# Fitting an antibody Fv to a bacterial PIN-family toxin

The surface this antibody covers, on the putative PIN-family toxin of a bacterial toxin-antitoxin system, is made mostly of helices and their adjoining loops. Leucines, valines and alanines form a nonpolar patch, bordered by polar and basic side chains.

The target sequence is: MIYAVIDTNVLVSALITHNSLSATAKVVRLLLNGEFTPLYESGIIEEYQEVLHRAKFKLGPGVADALISFIKEHGIETSRTAFQESMPDEDDRVFYEISLSVDDSFLVTGNFKHYPQTPKVISPGDFLKVIMDSNE

The starting Fv is: VH: EVQLVESGAEVKKPGSSVKVSCKASGYTSTYYQDHWVRQAPGQGLEWMGGIIPPMGYAYYAQKFQGRVTITADESTSTAYMELSSLRSEDTAVYYCARASWGLEGITMVWGQGTTVTVSS VL: QSALTQPASVSGSLGQSVTISCTGTSSDVGRGWDASWYQQHPGKAPNLMIYENKRPSGVSNRFSGSKSGNTASLTISGLQAEDEADYYCSSLRFFGPMVFGGGTKLTVL

This is the structural model for those sequences.
């Protein structure tokens, strides 16, 4: 089983795209098919709720709530593993620290400059390759 | 592949409700949506709403909001569309359609259609 | 009102080619949208012919799709009598409603 923390912007991109073959749309499709297990904690869920309900995204009624409920029901709530160094963006620390709670997990993001440069911080496109290789 | 079989034709009185079923057979391991599309005699295709069964999320065309309910029962592989407060202009063929997304594209499978006649 | 505009009818002669257009009425529908085309014979369910520029398995290579800007096109080459049908374009998104064009009746002369 593959475990991953999903950066909020990956969910935003997937929900607003008009291209159902984009890397972010494919990642959310794999999530909904149970091809990986999302990791979360309360701060991550609060950010999902705040960001996905922003009116500028013009999401259909209830789609954000339904996706967040799916993540909570089918994901694993973990505790943060403290990262002792400064972050490029301290607002994203909770995402990185949850990825540290499971050694073989990933943090899926399109915004690498917000995180330490490690192999577990991975683009949506490269994460798709990890999932495809594991299904061989 | 996936096949969709809809329930039989119905004759209804104005003001009543109709519930059409759509039973899927065959295997799907991909993300999918079930859609409901109707076609009045001599008219084009009209989308009514859809459901994303893994999320339990149903959504509706504004025209039908408040009159249509779409549900799914994964244990029987059956989707349902219920239309209430029927009028004569609701006389149409009602199709279920399944859109499935693979990594390289989508497929779409249609039921045979269910004729609903609303007459006083 | 449909966000997708199609001609009401087109005609072509046996063996010739015909193109059916589908134009979005807003930039969101016409940009990056996943265009699909359906064929419907009288009394039958629609059948998917094209998704974007790709043919599903079992669809004749006489059918091809393209798009440019806000306009998607279905081209049918080598017209046969069986191609006489109604054709619908649609926008089908990963999250969102299906949108159908008004349909085009193809007559084969």
């Amino acid at each position: 089983m593959i475990y991953a923390v999903i950066d909020t912007n990956v969910l935003v991109s997937a929900l607003i795209t008009h291209n159902s073959l984009s890397a972010t749309a494919k990642v959310v499709r794999l999530l909904l098919n149970g091809e990986f297990t999302p990791l979360y904690e309360s701060g991550i869920i609060e950010e999902y709720q705040e960001v996905l309900h922003r009116a500028k995204f013009k999401l259909g009624p209830g789609v954000a709530d339904a996706l967040i409920s799916f993540i909570k029901e089918h994901g694993i709530e973990t505790s943060r593993t403290a990262f002792q160094e400064s972050m490029p963006d301290e607002d994203d620390r909770v995402f990185y620290e949850i990825s540290l709670s499971v050694d073989d997990s990933f943090l899926v993001t399109g915004n690498f400059k917000h995180y330490p440069q490690t192999p577990k911080v991975i683009s949506p496109g490269d994460f798709l390759k990890v999932i495809m290789d594991s299904n061989e | 592949e996936v096949q969709l079989v809809e329930s039989g034709a119905e004759v209804k009185k104005p003001g009543s409700s109709v519930k059409v079923s759509c039973k899927a057979s065959g295997y799907t391991s991909t993300y999918y949506q079930d859609h409901w599309v109707r076609q009045a005699p001599g008219q084009g295709l009209e989308w009514m709403g859809g459901i994303i069964p893994p999320m339990g999320y149903a959504y509706y065309a504004q025209k039908f909001q408040g009159r249509v309910t779409i549900t799914a029962d994964e244990s029987t592989s059956t989707a349902y569309m219920e239309l209430s407060s029927l009028r004569s202009e609701d006389t149409a063929v009602y199709y279920c359609a399944r859109a499935s997304w693979g990594l390289e594209g989508i497929t779409m499978v249609w039921g045979q259609g269910t004729t609903v006649t609303v007459s006083s | 009102q449909s966000a997708l505009t199609q001609p009401a009818s087109v005609s072509g002669s046996l063996g010739q080619s015909v193109t059916i257009s589908c134009t979005g009425t807003s930039s969101d529908v016409g940009r990056g949208w996943d265009a699909s085309w359906y064929q419907q014979h009288p009394g039958k369910a629609p059948n998917l012919m094209i998704y974007e520029n790709k043919r599903p398995s079992g669809v004749s290579n006489r059918f091809s799709g393209s798009k440019s800007g806000n306009t998607a096109s279905l081209t049918i080459s080598g017209l046969q009598a069986e191609d006489e049908a109604d054709y619908y374009c649609s926008s089908l998104r990963f999250f969102g409603p299906m949108v159908f064009g008004g349909g085009t009746k193809l007559t084969v002369l």

All structures and binding outcomes here are computed rather than measured. HC and LC mark the antibody's heavy and light chains, each numbered sequentially. Every mutant is compared with its parent, the best design up to that point.

## HC P54Y and HC G102W

With HC P54Y and G102W introduced, predicted affinity falls sharply. In the parent, HC Pro54 in CDR-H2 grazes target Leu32 and Phe70, and the backbone of HC Gly102 in CDR-H3 hydrogen-bonds to target Arg29. The mutant cannot be placed reliably, so crowding by the two aromatic side chains is only an inference.

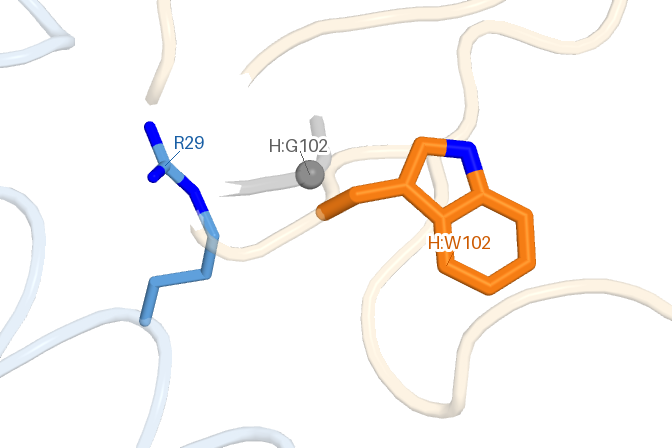
HC G102W beside target Arg29, with the old side chain gray, the new one orange and the target blue. Each close-up shows one of several predicted models, with close polar atoms joined by dashes; the text goes by what most predictions agree on, which may be fewer bonds.

## HC L103V and LC F94Y

The HC L103V, LC F94Y mutant is expected to bind far less avidly than the parent. HC Leu103 normally rests against target Met132 and makes a backbone hydrogen bond to Lys26. LC Phe94, in CDR-L3, sits among target Ser20, Ala25, Val28 and Arg29. No dependable complex emerges; valine may be too short, or the added hydroxyl hard to bury.

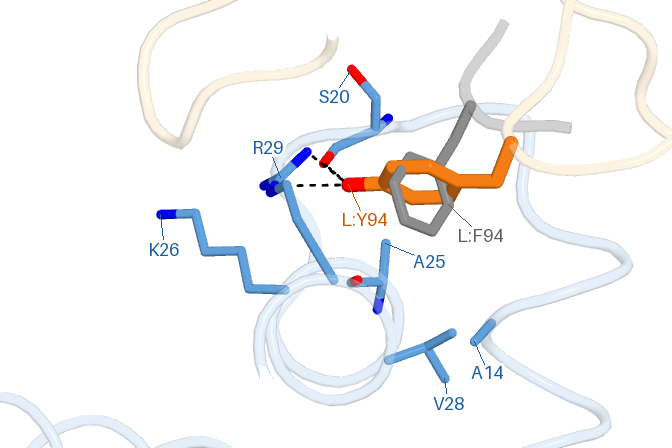
LC F94Y among target Ser20, Ala25, Val28 and Arg29.

## HC Y31L and LC G32S

Pairing HC Y31L with LC G32S greatly weakens predicted affinity. HC Tyr31 in CDR-H1 lies against target Arg29 and Leu32, its backbone bonded to Asn33, while LC Gly32 skims target His18 and Asn19. The mutant's orientation is uncertain, but leucine plausibly makes a poorer partner for arginine than a flat ring does.

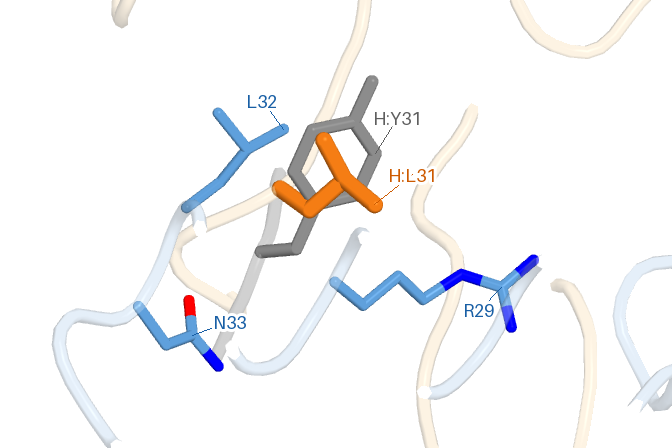
HC Y31L with target Arg29, Leu32 and Asn33.

## HC Y57R and HC L103Y

With HC Y57R and L103Y in place, computed affinity drops steeply. The parent's HC Tyr57 covers target Gly62, Val63 and Ala66 and hydrogen-bonds to the Pro61 backbone. Arginine would bring charge to that uncharged surface, and tyrosine at HC 103 might crowd target Met132, though there is no trustworthy structure to confirm either.

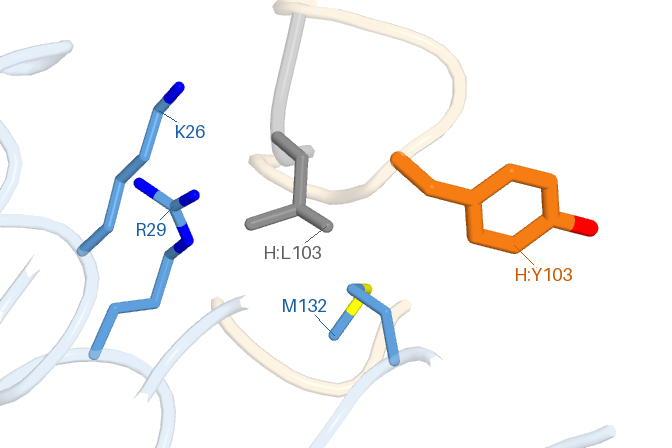
HC L103Y laid onto the parent's pose, near target Lys26, Arg29 and Met132.

## HC T30Q, W101D, G102W and L103W

The HC T30Q, W101D, G102W, L103W mutant is predicted to bind much less avidly than the parent. HC Thr30 only brushes target Asn33, but HC Trp101 lies against target Arg29 and Ser20 and hydrogen-bonds to the serine. Removing that ring while enlarging the next two residues probably reshapes CDR-H3, and no clear binding mode remains.

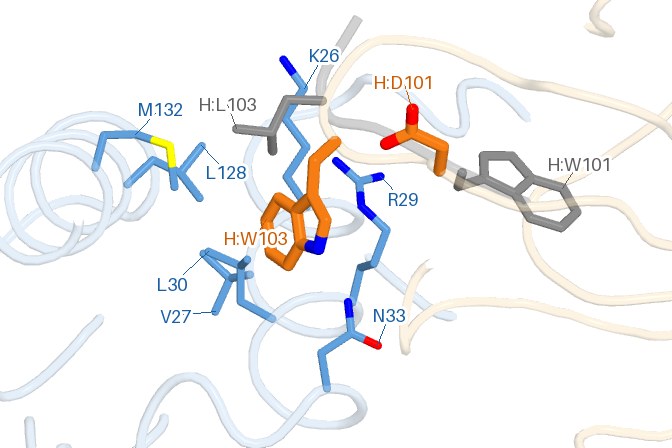
HC L103W and W101D superimposed on the parent's pose, with target Lys26, Arg29, Leu30 and Met132.

## LC R31D and LC R93I

Together, LC R31D and R93I improve predicted affinity, and this mutant becomes the parent. LC Ile93 leans on target His18 as the arginine did, and LC 31 has no consistent contact in either form. The HC Gly102 backbone bond to target Arg29 disappears, so it seems dispensable. The contacts do not explain the gain; less positive charge facing a partly basic surface is one possibility.

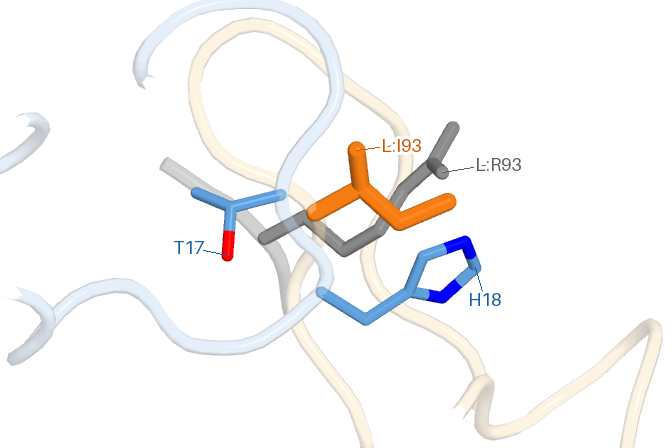
LC R93I next to target Thr17 and His18.

## HC Y57A and LC V29Y

Once HC Y57A and LC V29Y are introduced, modelled affinity falls a long way. HC Ala57 just reaches target Ala66, giving up the hydrogen bond and the packing from Pro61 to Val63. LC Tyr29 now rests on target His18 and LC Asp34 gains bonds to that loop, while LC Glu52 loses its bonds to target Ser20. The missing ring is the likeliest cause, although it is not tested alone.

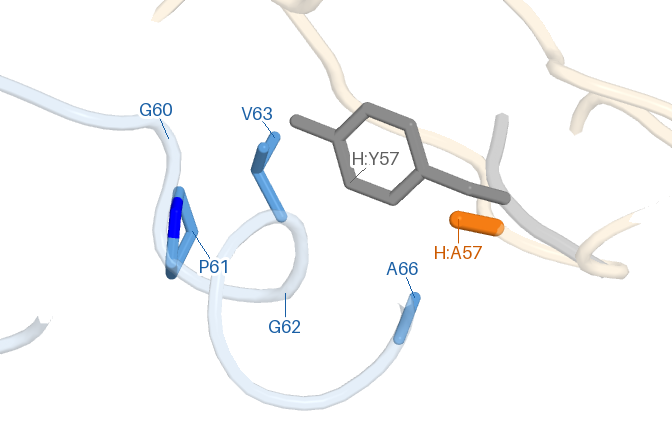
HC Y57A opposite target Pro61, Gly62, Val63 and Ala66.

## HC Y57K with LC G30D, G32K and Y51R

The mutant carrying HC Y57K and LC G30D, G32K and Y51R is expected to bind far less avidly than the parent. Besides HC Tyr57, it gives up the framework residue LC Tyr51, which bonds to target Ser20 and touches Leu21. The two glycines lie at the fringe, by target His18 and Asn19. With four new charges and no credible pose, the loss cannot be apportioned.

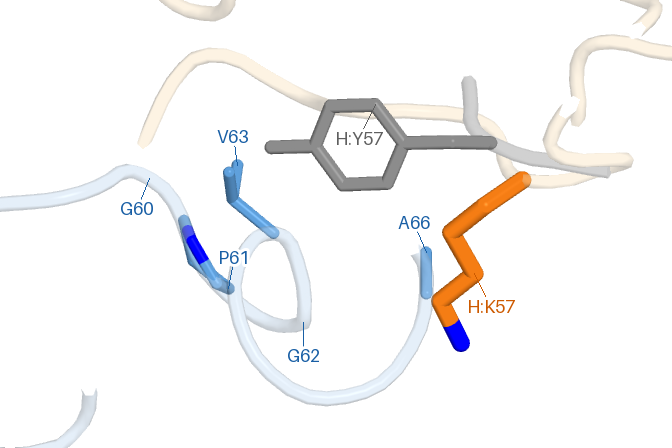
HC Y57K with target Gly60 to Val63 and Ala66.

## HC P54V and HC E104D

Combining HC P54V and E104D improves computed affinity, and both replacements are carried forward. Where proline hardly reached target Leu32 and Phe70, HC Val54 sits against both, and the HC Thr30 backbone gains a bond to target Asn33. Neither acid at HC 104 makes a steady contact. Valine thus seems the likelier contributor, its compact, branched side chain suiting this hydrophobic spot.

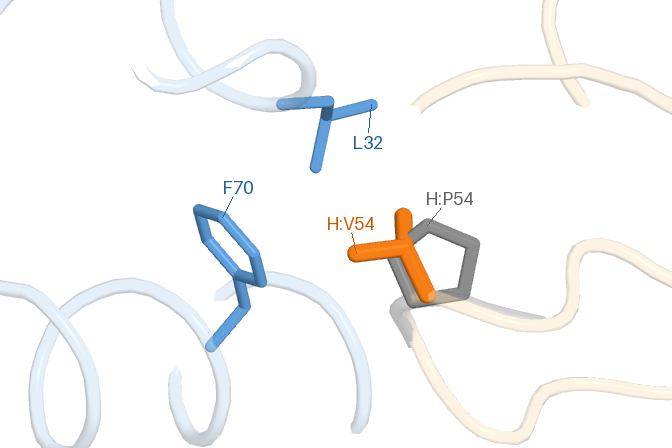
HC P54V beside target Leu32 and Phe70.

## LC D28S and LC I93M

With LC D28S and I93M introduced, predicted affinity holds about steady, and the parent stays. LC 28 remains marginal to target His18, while LC Met93 reaches target Ile16 as well as His18. Target Ser20 gains a hydrogen bond from HC Trp101 but loses those with LC Glu52, so the changes may simply cancel.

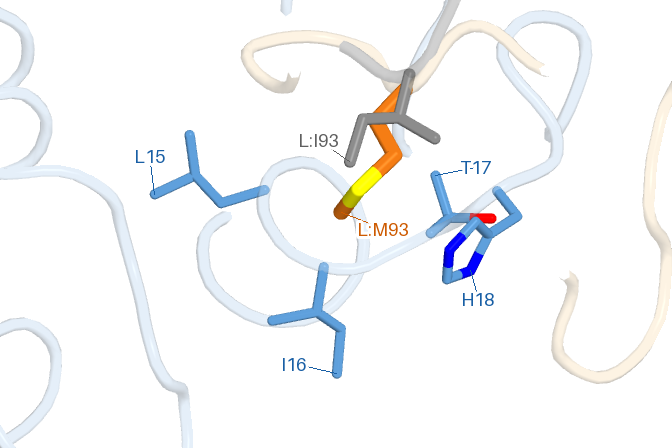
LC I93M alongside target Leu15 to His18.

## HC Q33E and M55L with LC G32D and D34P

The mutant with HC Q33E and M55L and LC G32D and D34P is predicted to bind more avidly than the parent, and takes its place. HC Leu55 keeps methionine's contacts with target Leu32 and Ala66 and trades Leu67 for Phe70. Unlike the glycine, LC Asp32 lies against target His18 and hydrogen-bonds to it, a natural pairing of carboxylate and imidazole. HC Glu33 makes no steady contact, and LC Pro34 only skims the histidine.

Target Ser20 also gains packing and a backbone bond from LC Phe94, while losing its bond to LC Tyr51. The histidine bond is an attractive explanation, but any of the four replacements could contribute.

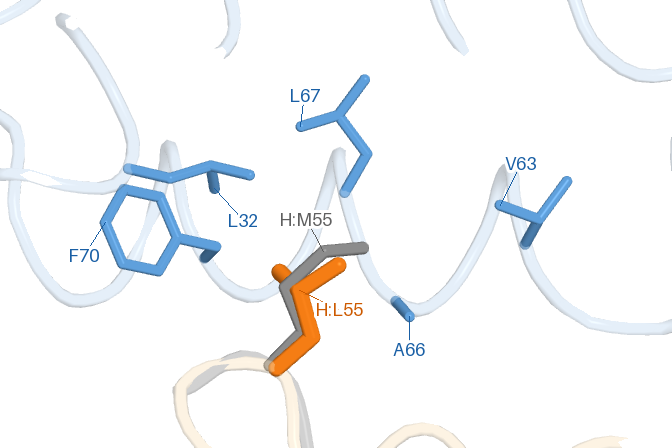
HC M55L among target Leu32, Ala66, Leu67 and Phe70.

## HC Y31I, L55W, Y57W and D104R

The set HC Y31I, L55W, Y57W and D104R severely weakens predicted affinity, leaving no well-defined complex. Two interface tyrosines go, and the tryptophans may compete for room around target Ala66. Arginine also replaces an aspartate that lay near target Lys26, which could add repulsion.

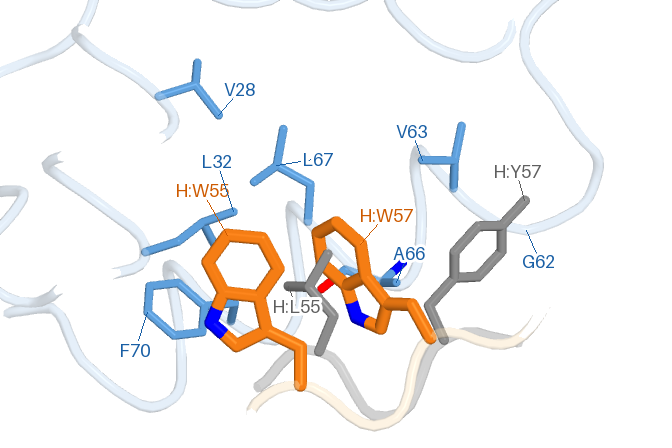
HC Y57W and L55W overlaid on the parent's pose, with target Leu32, Val63, Ala66 and Phe70.

## HC Y57M and HC W101Y

With HC Y57M and W101Y, modelled affinity falls. Methionine still covers target Val63 and Ala66, but loses Gly62 and the bond to Pro61. HC Tyr101 keeps target Arg29 but not Ser20, which also parts from LC Phe94. Each replacement appears to do only part of the original residue's job.

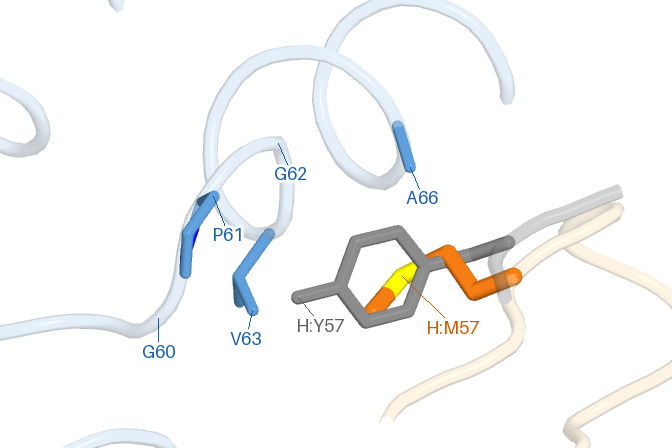
HC Y57M facing target Pro61, Gly62, Val63 and Ala66.

## HC Y31N, S100E and G105N with LC P34D

The mutant bearing HC Y31N, S100E and G105N and LC P34D is expected to bind less avidly than the parent. HC Asn31 hydrogen-bonds to target Asn33 but lacks the tyrosine's packing against Arg29 and Leu32. HC Glu100 and Asn105 make no lasting contact. LC Asp34 bonds to the target backbone at His18 and Ser20, while LC Asp32 and HC Thr30 lose their hydrogen bonds to the target. The new polar contacts apparently do not repay these losses.

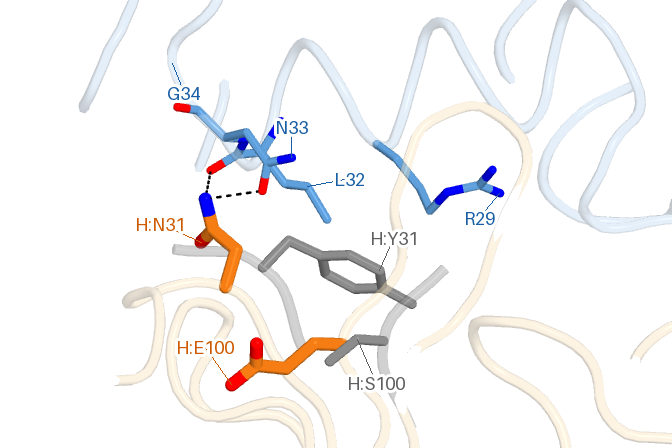
HC Y31N and S100E with target Arg29, Leu32 and Asn33.

## The best design and what the target favors

The best design carries HC Q33E, P54V, M55L and E104D with LC R31D, G32D, D34P and R93I, and is predicted to bind far better than the starting Fv.

Its sequence is: VH: EVQLVESGAEVKKPGSSVKVSCKASGYTSTYYEDHWVRQAPGQGLEWMGGIIPVLGYAYYAQKFQGRVTITADESTSTAYMELSSLRSEDTAVYYCARASWGLDGITMVWGQGTTVTVSS VL: QSALTQPASVSGSLGQSVTISCTGTSSDVGDDWPASWYQQHPGKAPNLMIYENKRPSGVSNRFSGSKSGNTASLTISGLQAEDEADYYCSSLIFFGPMVFGGGTKLTVL

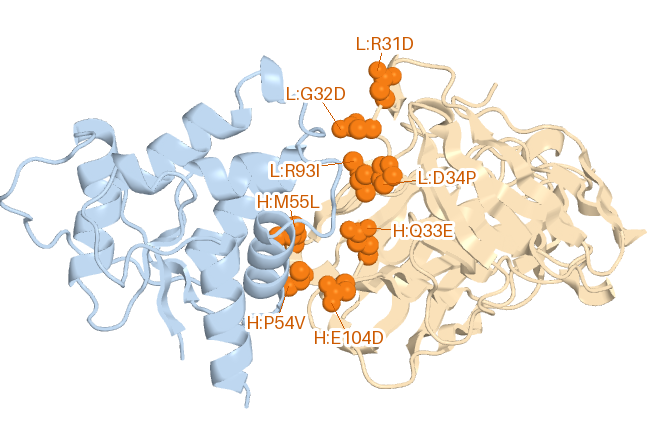
The final complex, with the target pale blue, the antibody pale orange and side chains that differ from the start as orange spheres.

Because replacements always came in groups, the preferences at single positions are inferred. The predictions favor moderate aliphatic side chains at HC 54 and 55 against target Leu32 and Phe70, and leucine at HC 103 by target Met132. Aromatic rings carry much of the rest: HC Tyr31, HC Trp101 and LC Phe94 surround target Arg29, and LC Phe95 covers target Leu15, Leu32 and Val63. HC Tyr57 supplies both a ring and a bond to the target Pro61 backbone, and every mutant lacking it fares worse.

Near target His18, the predictions favor a hydrogen-bonding aspartate at LC 32 and isoleucine or methionine at LC 93. They argue against adding positive charge, putting bulky rings at HC 54, 55, 102 or 103, or trading established aromatic packing for polar contacts at the edge.